Side-chain requirements of a minibinder for blue-light-activated histidine kinase 1

The chemical problem at this site is to cover a surface in which nonpolar side chains lie among charged groups and the polar backbone of a β-strand. Burying the nonpolar parts is favorable, but any polar group buried with them loses its water and needs a new partner. The target is blue-light-activated histidine kinase 1 from Pseudomonadota, possibly just one domain of it, and the binder is a helical protein of 64 residues.

Target sequence: MVTSLTDDQLRSLLETEEQDMSVVFSDPNVPDNPMIFVSDEFERQTGYTSAEAVGRNCRFLQGPETNPFAIEAIRQGLKAQTRFTIDVLNYRKDGMPFMNRLRIRPIIDGDGRLIFFAGAQNPV

Starting binder sequence: SEAERDEEMIERYPPLAFEAFRVFSGEEGGSEEAKLARFEALLAQLPPPMQAFLRQQREMMRRR

This is the structural model for those sequences.
Amino acid sequence: MVTSLTDDQLRSLLETEEQDMSVVFSDPNVPDNPMIFVSDEFERQTGYTSAEAVGRNCRFLQGPETNPFAIEAIRQGLKAQTRFTIDVLNYRKDGMPFMNRLRIRPIIDGDGRLIFFAGAQNPV
Amino acid sequence: SEAERDEEMIERYPPLAFEAFRVFSGEEGGSEEAKLARFEALLAQLPPPMQAFLRQQREMMRRR
């Protein structure tokens, strides 16, 4: 189930440095934590459209040379609901690999409930 | 035993590896020297492939 927030409401949750980056929001309250929003820069960097990405867990960007320890570190960070940054190998739609500096942070509502994760990506 | 090693890889080491990872990816305070010392102490508790991964992550994050 996706949240009721509009794209503009989601963008208002971005930090200043995230405004021009590849960003995604995912909903951990829906099975498998699917992305519910991706930015225009996400589309440019990955080659996937929003229509192709929304509804899927972002792990689909990983591939055969993605380090499994990076995958596990992401799992641990999501479980801990903490801010963290990690370099993880992702693949564009055309198969070209790129090292993604991924910063993940939880979005918590006024009642202390986890409502989203925000992910900001920067090719390094 | 193999079952004990699998349990360590699944249950014990990933949280410990993430703790070491957070020294440089989180908001821990202290000098760079203190953070490096804590990082190394945590790494010493991990299998060599995890140590190598974490050292690579730290080195990449030190670059711009």
């Amino acid at each position: 189930m996706v949240t009721s927030l509009t794209d503009d409401q989601l963008r208002s949750l971005l930090e200043t440095e995230e405004q021009d980056m590849s960003v995604v929001f995912s909903d951990p309250n829906v099975p498998d934590n699917p992305m519910i929003f991706v930015s225009d820069e996400f589309e440019r960097q990955t080659g996937y459209t929003s229509a192709e990405a929304v509804g899927r867990n972002c792990r689909f960007l990983q591939g055969p040379e993605t380090n499994p320890f990076a995958i596990e570190a992401i799992r641990q960070g999501l479980k801990a609901q903490t801010r963290f940054t990690i370099d993880v190998l992702n693949y564009r739609k055309d198969g070209m690999p790129f090292m993604n500096r991924l910063r993940i942070r939880p979005i918590i509502d006024g009642d202390g409930r986890l409502i989203f994760f925000a992910g900001a990506q920067n090719p390094v | 035993s193999e079952a004990e090693r699998d349990e360590e890889m699944i249950e014990r080491y990933p949280p410990l590896a993430f703790e070491a990872f957070r020294v440089f990816s989180g908001e821990e305070g202290g000098s760079e020297e203190a953070k490096l010392a804590r990082f190394e102490a945590l790494l010493a508790q991990l299998p060599p492939p995890m140590q190598a991964f974490l050292r690579q992550q730290r080195e990449m994050m030190r670059r711009r």

All structures and all changes in binding described here are computed, and none has been confirmed by experiment.

The site comprises a target helix running from Pro68 to Ala80, a strand from Phe84 to Asp87, the strand residues Met99 and Arg101, and nearby loops. In the starting design, the binder's first helix sets Pro14, Pro15 and Phe18 against the target helix and Phe21 against the strand. Its third helix gathers Pro49, Met50 and Phe53 around the target's Phe69, then meets the strands through Gln57, Met60 and Met61. Every edit is to the binder, and each variant is built on and compared with the incumbent, the best design up to that point.

(1) With p.Pro49Ala and p.Phe53Met together, computed binding goes down sharply. In the incumbent, both residues of the third helix rest on the target's Phe69, and Phe53 also touches the target's Asn67 and Ala70. The variant cannot be placed reliably on the target, so its contacts are unknown. Exchanging two rings for a methyl group and a flexible chain plausibly weakens the fit around Phe69, although the share of each edit is unclear. Neither is kept.

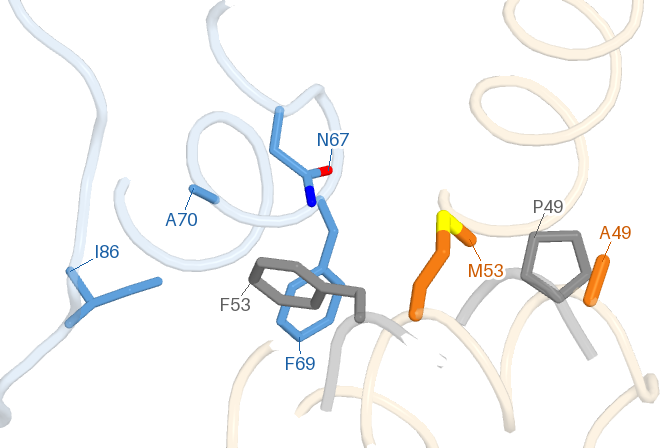
The edits p.Pro49Ala and p.Phe53Met near the target's Asn67, Phe69, Ala70 and Ile86, with old side chains in gray, new ones in orange and target residues in blue. In every panel, a dashed line is a polar contact in that particular model; the description keeps to bonds found in a majority of the models.

(2) The edit p.Met50Val sends computed binding far down. Valine still touches the target's Phe69, as methionine does, while in the first helix the binder's Phe21 loses the target's Thr85. These contacts hardly account for so large a fall. Valine is shorter, branched at the β-carbon and less suited to a helix, so it may alter how the binder sits. Met50 stays.

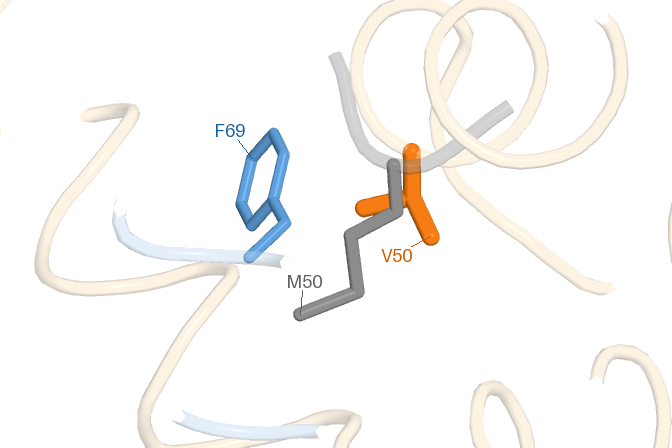
The edit p.Met50Val beside the target's Phe69.

(3) Computed binding goes down steeply with p.Phe18Leu. The phenylalanine, in the first helix, lies across the target's Ala73, Gln76 and Gly77 and reaches Phe84, whereas the leucine variant yields no dependable model of the complex. Alanine and glycine leave a shallow hollow on a helix, which a broad, flat ring probably covers better than leucine can. The edit is discarded.

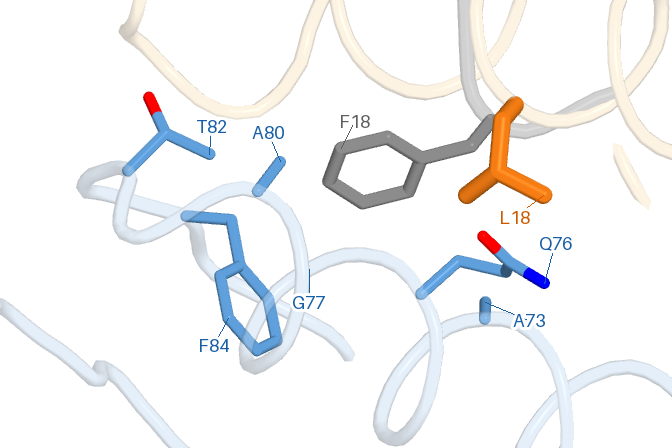
The edit p.Phe18Leu among the target's Ala73, Gln76, Gly77 and Phe84.

(4) The next variant combines p.Asp6Asn with p.Pro14Gly, and computed binding goes up by a large margin. Asp6 has no lasting contact with the target, but Asn6 lies against Pro68 and Phe69. Further along the first helix, Pro14 rests on the target's Glu72 and Gln76, which Gly14 only grazes. The binder's Met9 now reaches Phe69, and its Ile10 reaches both Pro68 and Phe69. In exchange, the binder's Pro15, Phe18 and Phe21 lose the target's Gln76, Phe84 and Thr85, respectively. Removing a charge and a rigid ring may let the early part of the helix settle onto this nonpolar patch, but neither edit can be credited alone. Both are carried into the new incumbent.

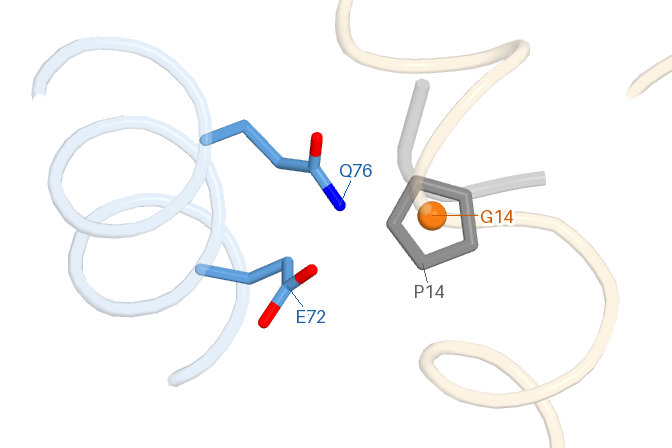
The edit p.Pro14Gly next to the target's Glu72 and Gln76.

(5) For p.Phe18Val, computed binding goes down heavily. The incumbent's ring spans the target's Ala73, Gln76 and Gly77, and valine retains only Gln76. Elsewhere, the binder's Asn6 leaves Phe69, Phe21 leaves Phe84 and Met61 leaves Arg101. Losses so widely spread suggest that the ring helps to seat the whole binder as well as covering its own patch. Phe18 is retained.

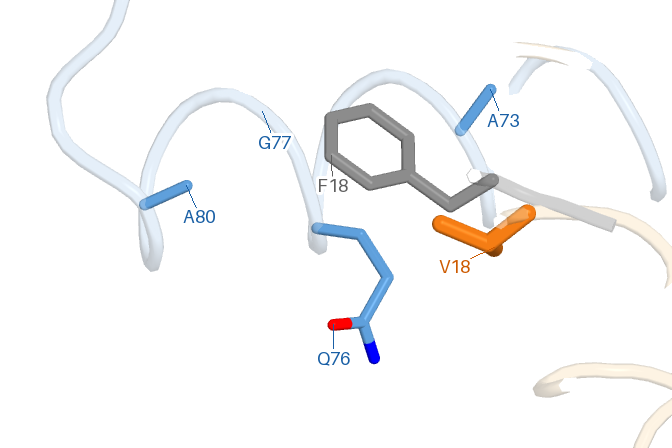
The edit p.Phe18Val facing the target's Ala73, Gln76, Gly77 and Ala80.

(6) Introducing p.Phe53Val takes computed binding a long way down. Phe53 covers the target's Asn67, Phe69 and Ala70, and with valine in its place the position of the binder becomes uncertain. Valine is nonpolar too, but it probably lacks the reach and the flat face needed beside the ring of Phe69. The incumbent stands.

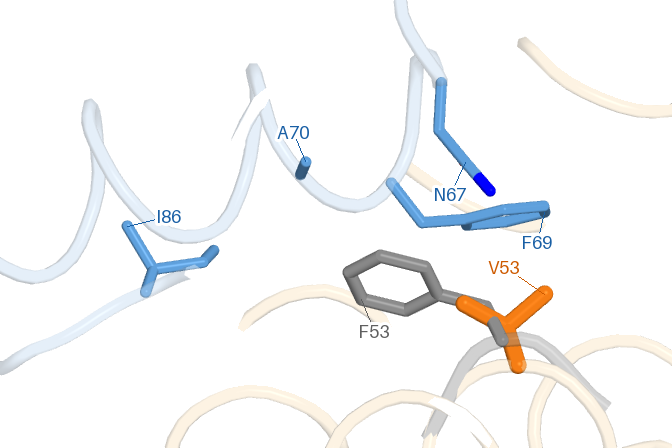
The edit p.Phe53Val near the target's Asn67, Phe69 and Ala70.

(7) Under p.Ile10Glu, computed binding goes down markedly. Isoleucine, in the first helix, touches the target's Pro68, Phe69 and Glu72. Glutamate keeps only Glu72, bringing one negative charge close to another. The binder's Asn6 also loses Phe69, and the backbone hydrogen bond between its Ser25 and the target's Thr85 disappears. Lost nonpolar cover and charge repulsion are both likely contributors, and the edit is dropped.

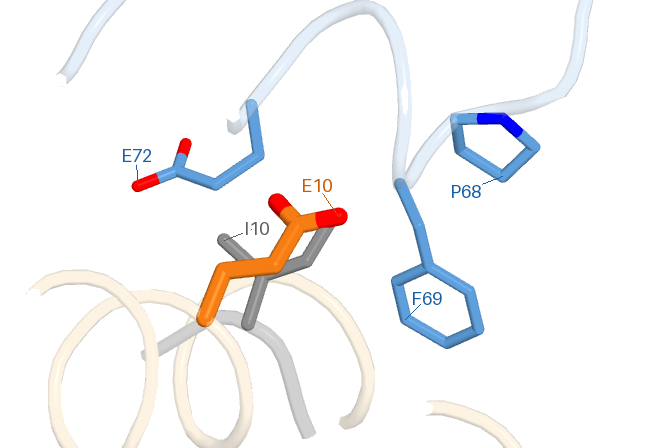
The edit p.Ile10Glu against the target's Pro68, Phe69 and Glu72.

(8) When p.Asn6Asp accompanies p.Phe18Leu, computed binding goes down substantially. Asp6 keeps the target's Pro68 but lets go of Phe69, and Leu18 keeps Gln76 but uncovers Ala73 and Gly77. In the third helix, Met60 and Met61 lose the target's Met99 and Arg101, respectively. Since the leucine edit alone is damaging in the starting design, it could explain this result, and the cost of restoring aspartate remains unknown. Neither edit is adopted.

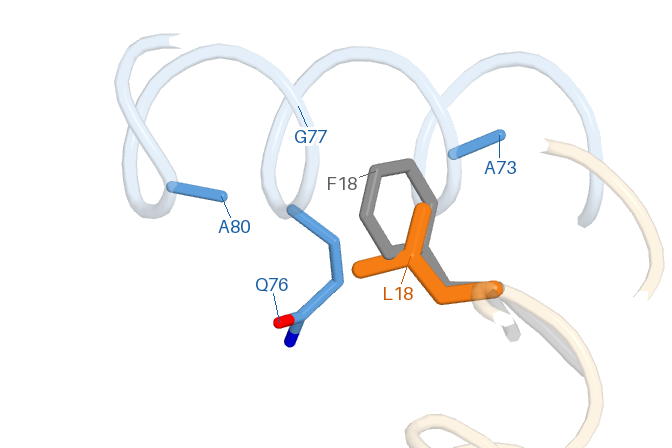
The edit p.Phe18Leu opposite the target's Ala73, Gln76, Gly77 and Ala80.

(9) Pairing p.Pro49Tyr with p.Arg64Glu drives computed binding far down. In the incumbent, Pro49 touches the target's Phe69, and the terminal Arg64 lies near the like charge of the target's Arg101. Glutamate should in principle relieve that repulsion, but the variant has no trustworthy placement in which to check this. Tyrosine may fit poorly where the compact proline sits, though the two effects cannot be separated. Both edits are set aside.

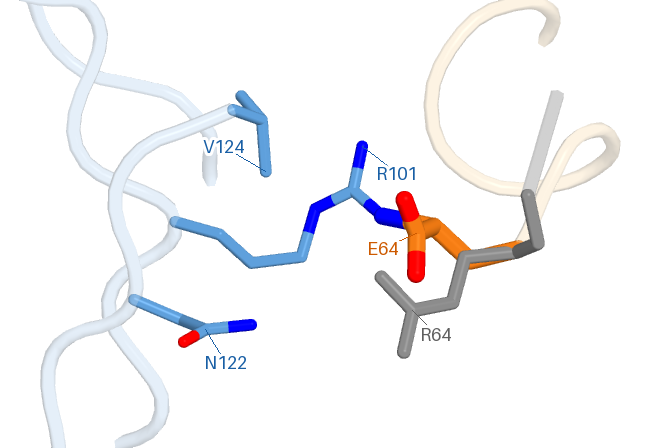
The edit p.Arg64Glu near the target's Arg101, Asn122 and Val124.

(10) A variant carrying p.Phe21Trp and p.Arg22Glu sees computed binding go down greatly. In the first helix, Phe21 bridges the target's Ala73, Phe84 and Ile86, whereas tryptophan gives up Ala73 and adds Thr85. Glu22 does not maintain the contact of Arg22 with the target's Thr82. The binder's Phe18 trades Ala73 for Ala80, its Asn6 loses Phe69, and the backbone bond from Ser25 to Thr85 is lost. The larger ring may displace the helix, but the charge reversal could also be responsible. The incumbent is unchanged.

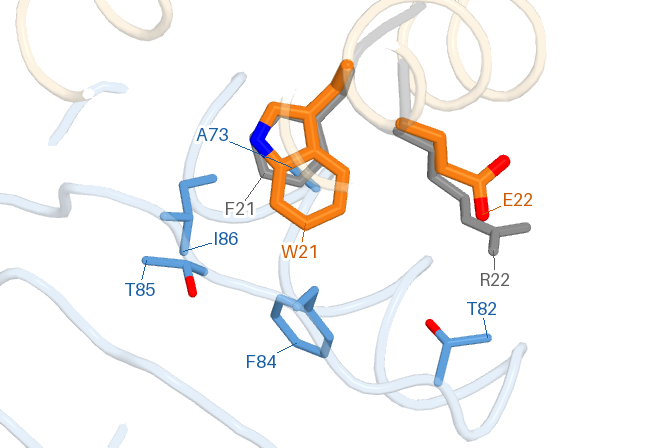
The edits p.Phe21Trp and p.Arg22Glu beside the target's Ala73, Thr82, Phe84, Thr85 and Ile86.

(11) After p.Glu27Ala, computed binding is essentially level. Glu27, in a binder loop, forms a salt bridge with the target's Arg83, while alanine makes no persistent contact. The bridge thus appears to contribute little, perhaps because water competes well for charges at the edge of an interface. With nothing gained, Glu27 remains.

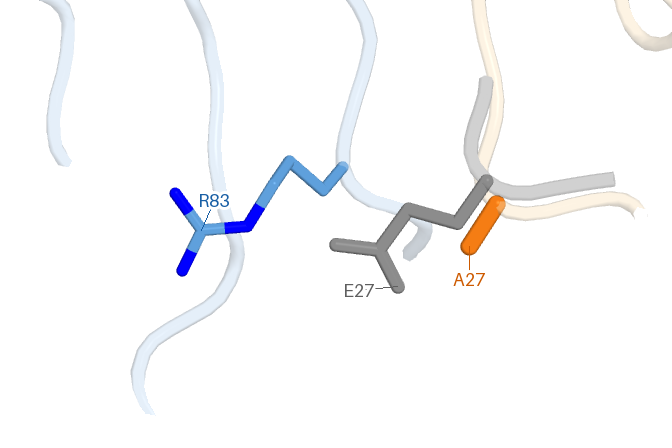
The edit p.Glu27Ala opposite the target's Arg83.

(12) The edit p.Phe53Ile brings computed binding down severely. The ring's contacts with the target's Asn67, Phe69 and Ala70 give way to a complex too uncertain to interpret. Isoleucine is larger than valine and strongly hydrophobic, yet it too falls far short, which suggests that aromatic size and shape matter here beyond hydrophobicity. Phe53 is kept.

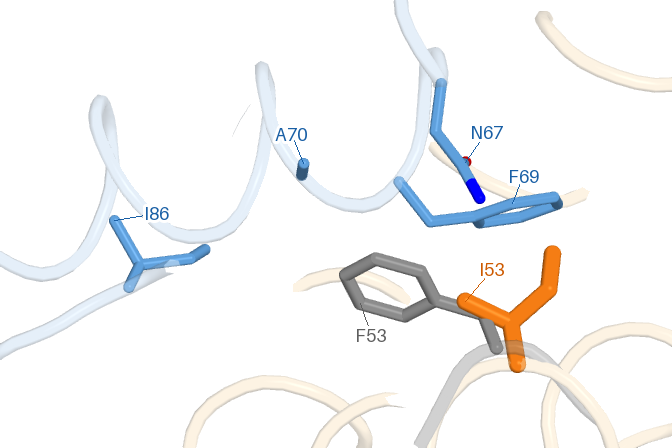
The edit p.Phe53Ile near the target's Asn67, Phe69 and Ala70.

(13) With p.Met61Leu, computed binding goes up. Methionine, at the end of the third helix, touches the target's Thr85, Ile86 and Arg101, and leucine keeps Thr85 and Arg101. The binder's Phe18 gains the target's Ala80, and Ser25 adds a further hydrogen bond to the backbone of Thr85. Leucine is more compact and less flexible, and may allow the binder to sit more snugly against the strand even though Ile86 is given up. This variant becomes the incumbent.

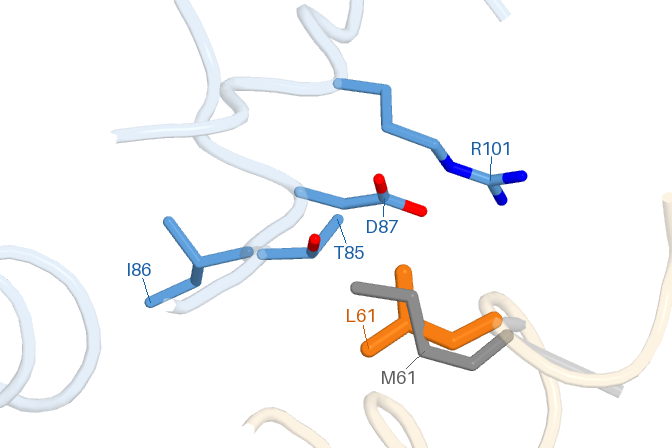
The edit p.Met61Leu over the target's Thr85, Ile86, Asp87 and Arg101.

(14) Combining p.Leu61Tyr and p.Arg63Asn leaves computed binding about where it is. Tyrosine keeps the target's Thr85 and hydrogen-bonds to its backbone, but loses Arg101. Arg63, in the binder's tail, only brushes Arg101, and Asn63 has no stable contact. The binder's Arg22 gains Thr82, and Met60 gains Thr85 and Ile86, while Phe21 loses Ala73 and Ser25 loses its hydrogen bonds to Thr85. Gains and losses seem to cancel, with tyrosine perhaps replacing Ser25 as the strand's partner. Neither edit is carried forward.

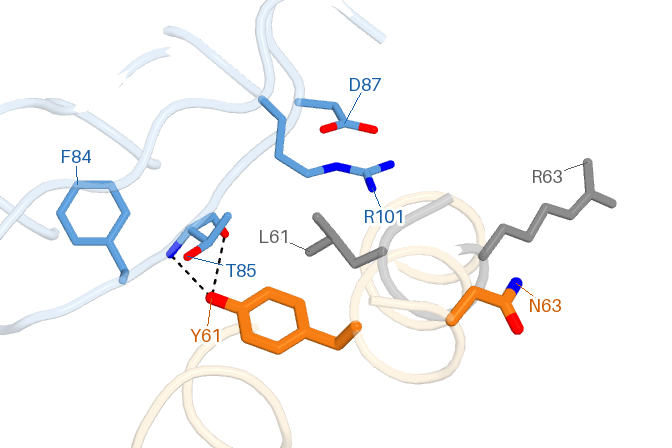
The edits p.Leu61Tyr and p.Arg63Asn near the target's Phe84, Thr85, Asp87 and Arg101.

(15) Computed binding goes far down for p.Ile10Met with p.Phe18Asn. Methionine preserves the contacts of isoleucine with the target's Pro68, Phe69 and Glu72. Asparagine holds only Gln76, abandoning Gly77 and Ala80, and the binder's Ser25 loses its additional bond to Thr85. The small, polar Asn18 is the likelier cause, in keeping with the other replacements of that ring, although Met10 is not tested alone. Both edits are rejected.

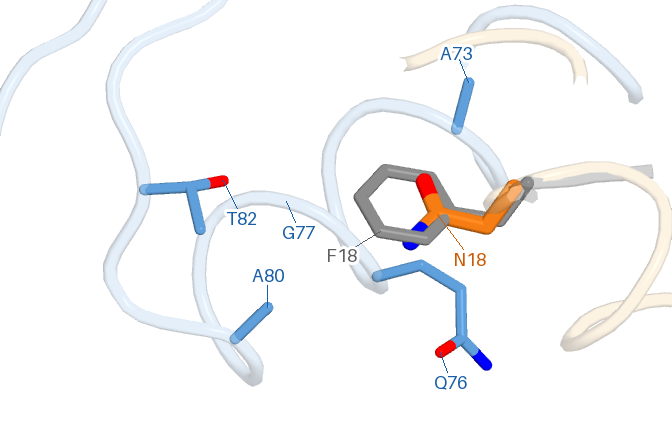
The edit p.Phe18Asn facing the target's Gln76, Gly77 and Ala80.

(16) With p.Asn6Val and p.Phe18Lys, computed binding goes down drastically. The incumbent's Asn6 rests on the target's Pro68 and Phe69, and its Phe18 on Gln76, Gly77 and Ala80, but the variant finds no convincing position. Lysine would put a flexible, charged chain over a largely nonpolar hollow, which could suffice to explain the fall. The effect of Val6 is unresolved, and neither edit is kept.

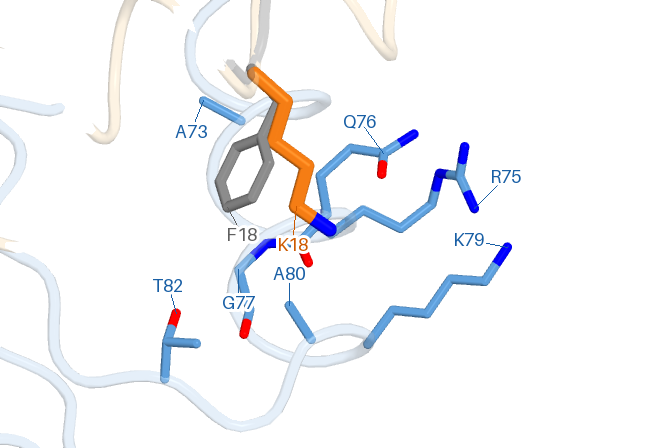
The edit p.Phe18Lys, with the variant laid onto the earlier design's pose, near the target's Ala73, Gln76, Gly77 and Ala80.

The best design overall is variant 13, which differs from the start by p.Asp6Asn, p.Pro14Gly and p.Met61Leu. Its computed binding is far above that of the starting design, and its interface is predicted with confidence.

Final binder sequence: SEAERNEEMIERYGPLAFEAFRVFSGEEGGSEEAKLARFEALLAQLPPPMQAFLRQQREMLRRR

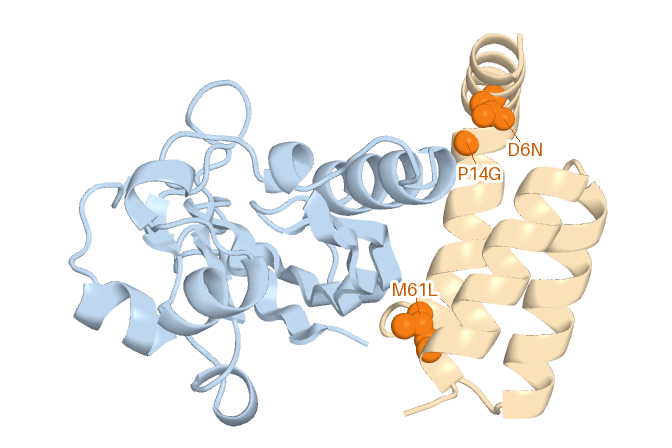
The whole final complex, with the target in pale blue, the binder in pale orange and the side chains that differ from the start as orange spheres.

For this target, the predictions favor phenylalanine at two binder positions: 18, over the target's Gln76, Gly77 and Ala80, and 53, against Asn67, Phe69 and Ala70. They also favor surrounding the target's Pro68 and Phe69 with uncharged side chains, namely Pro49 and Met50 from the third helix and Asn6, Met9 and Ile10 from the first. Asn6 and Gly14 are supported as a pair.

Along the target's strands, the favored design uses Phe21 against Phe84 and Ile86, Ser25 and Gln57 for hydrogen bonds to the backbone of Thr85 and Asp87, and Met60 against Asp87 and Met99. At binder position 61, leucine is preferred to methionine, and tyrosine is tolerated alongside Asn63. The salt bridge from Glu27 to the target's Arg83 appears dispensable.

The predictions argue against aliphatic replacements for Phe18 or Phe53, valine at position 50, and a negative charge at position 10 beside the target's Glu72. Polar or charged residues at 18, replacements for Pro49, and Trp21 with Glu22 also look best avoided, although that evidence comes only from paired edits.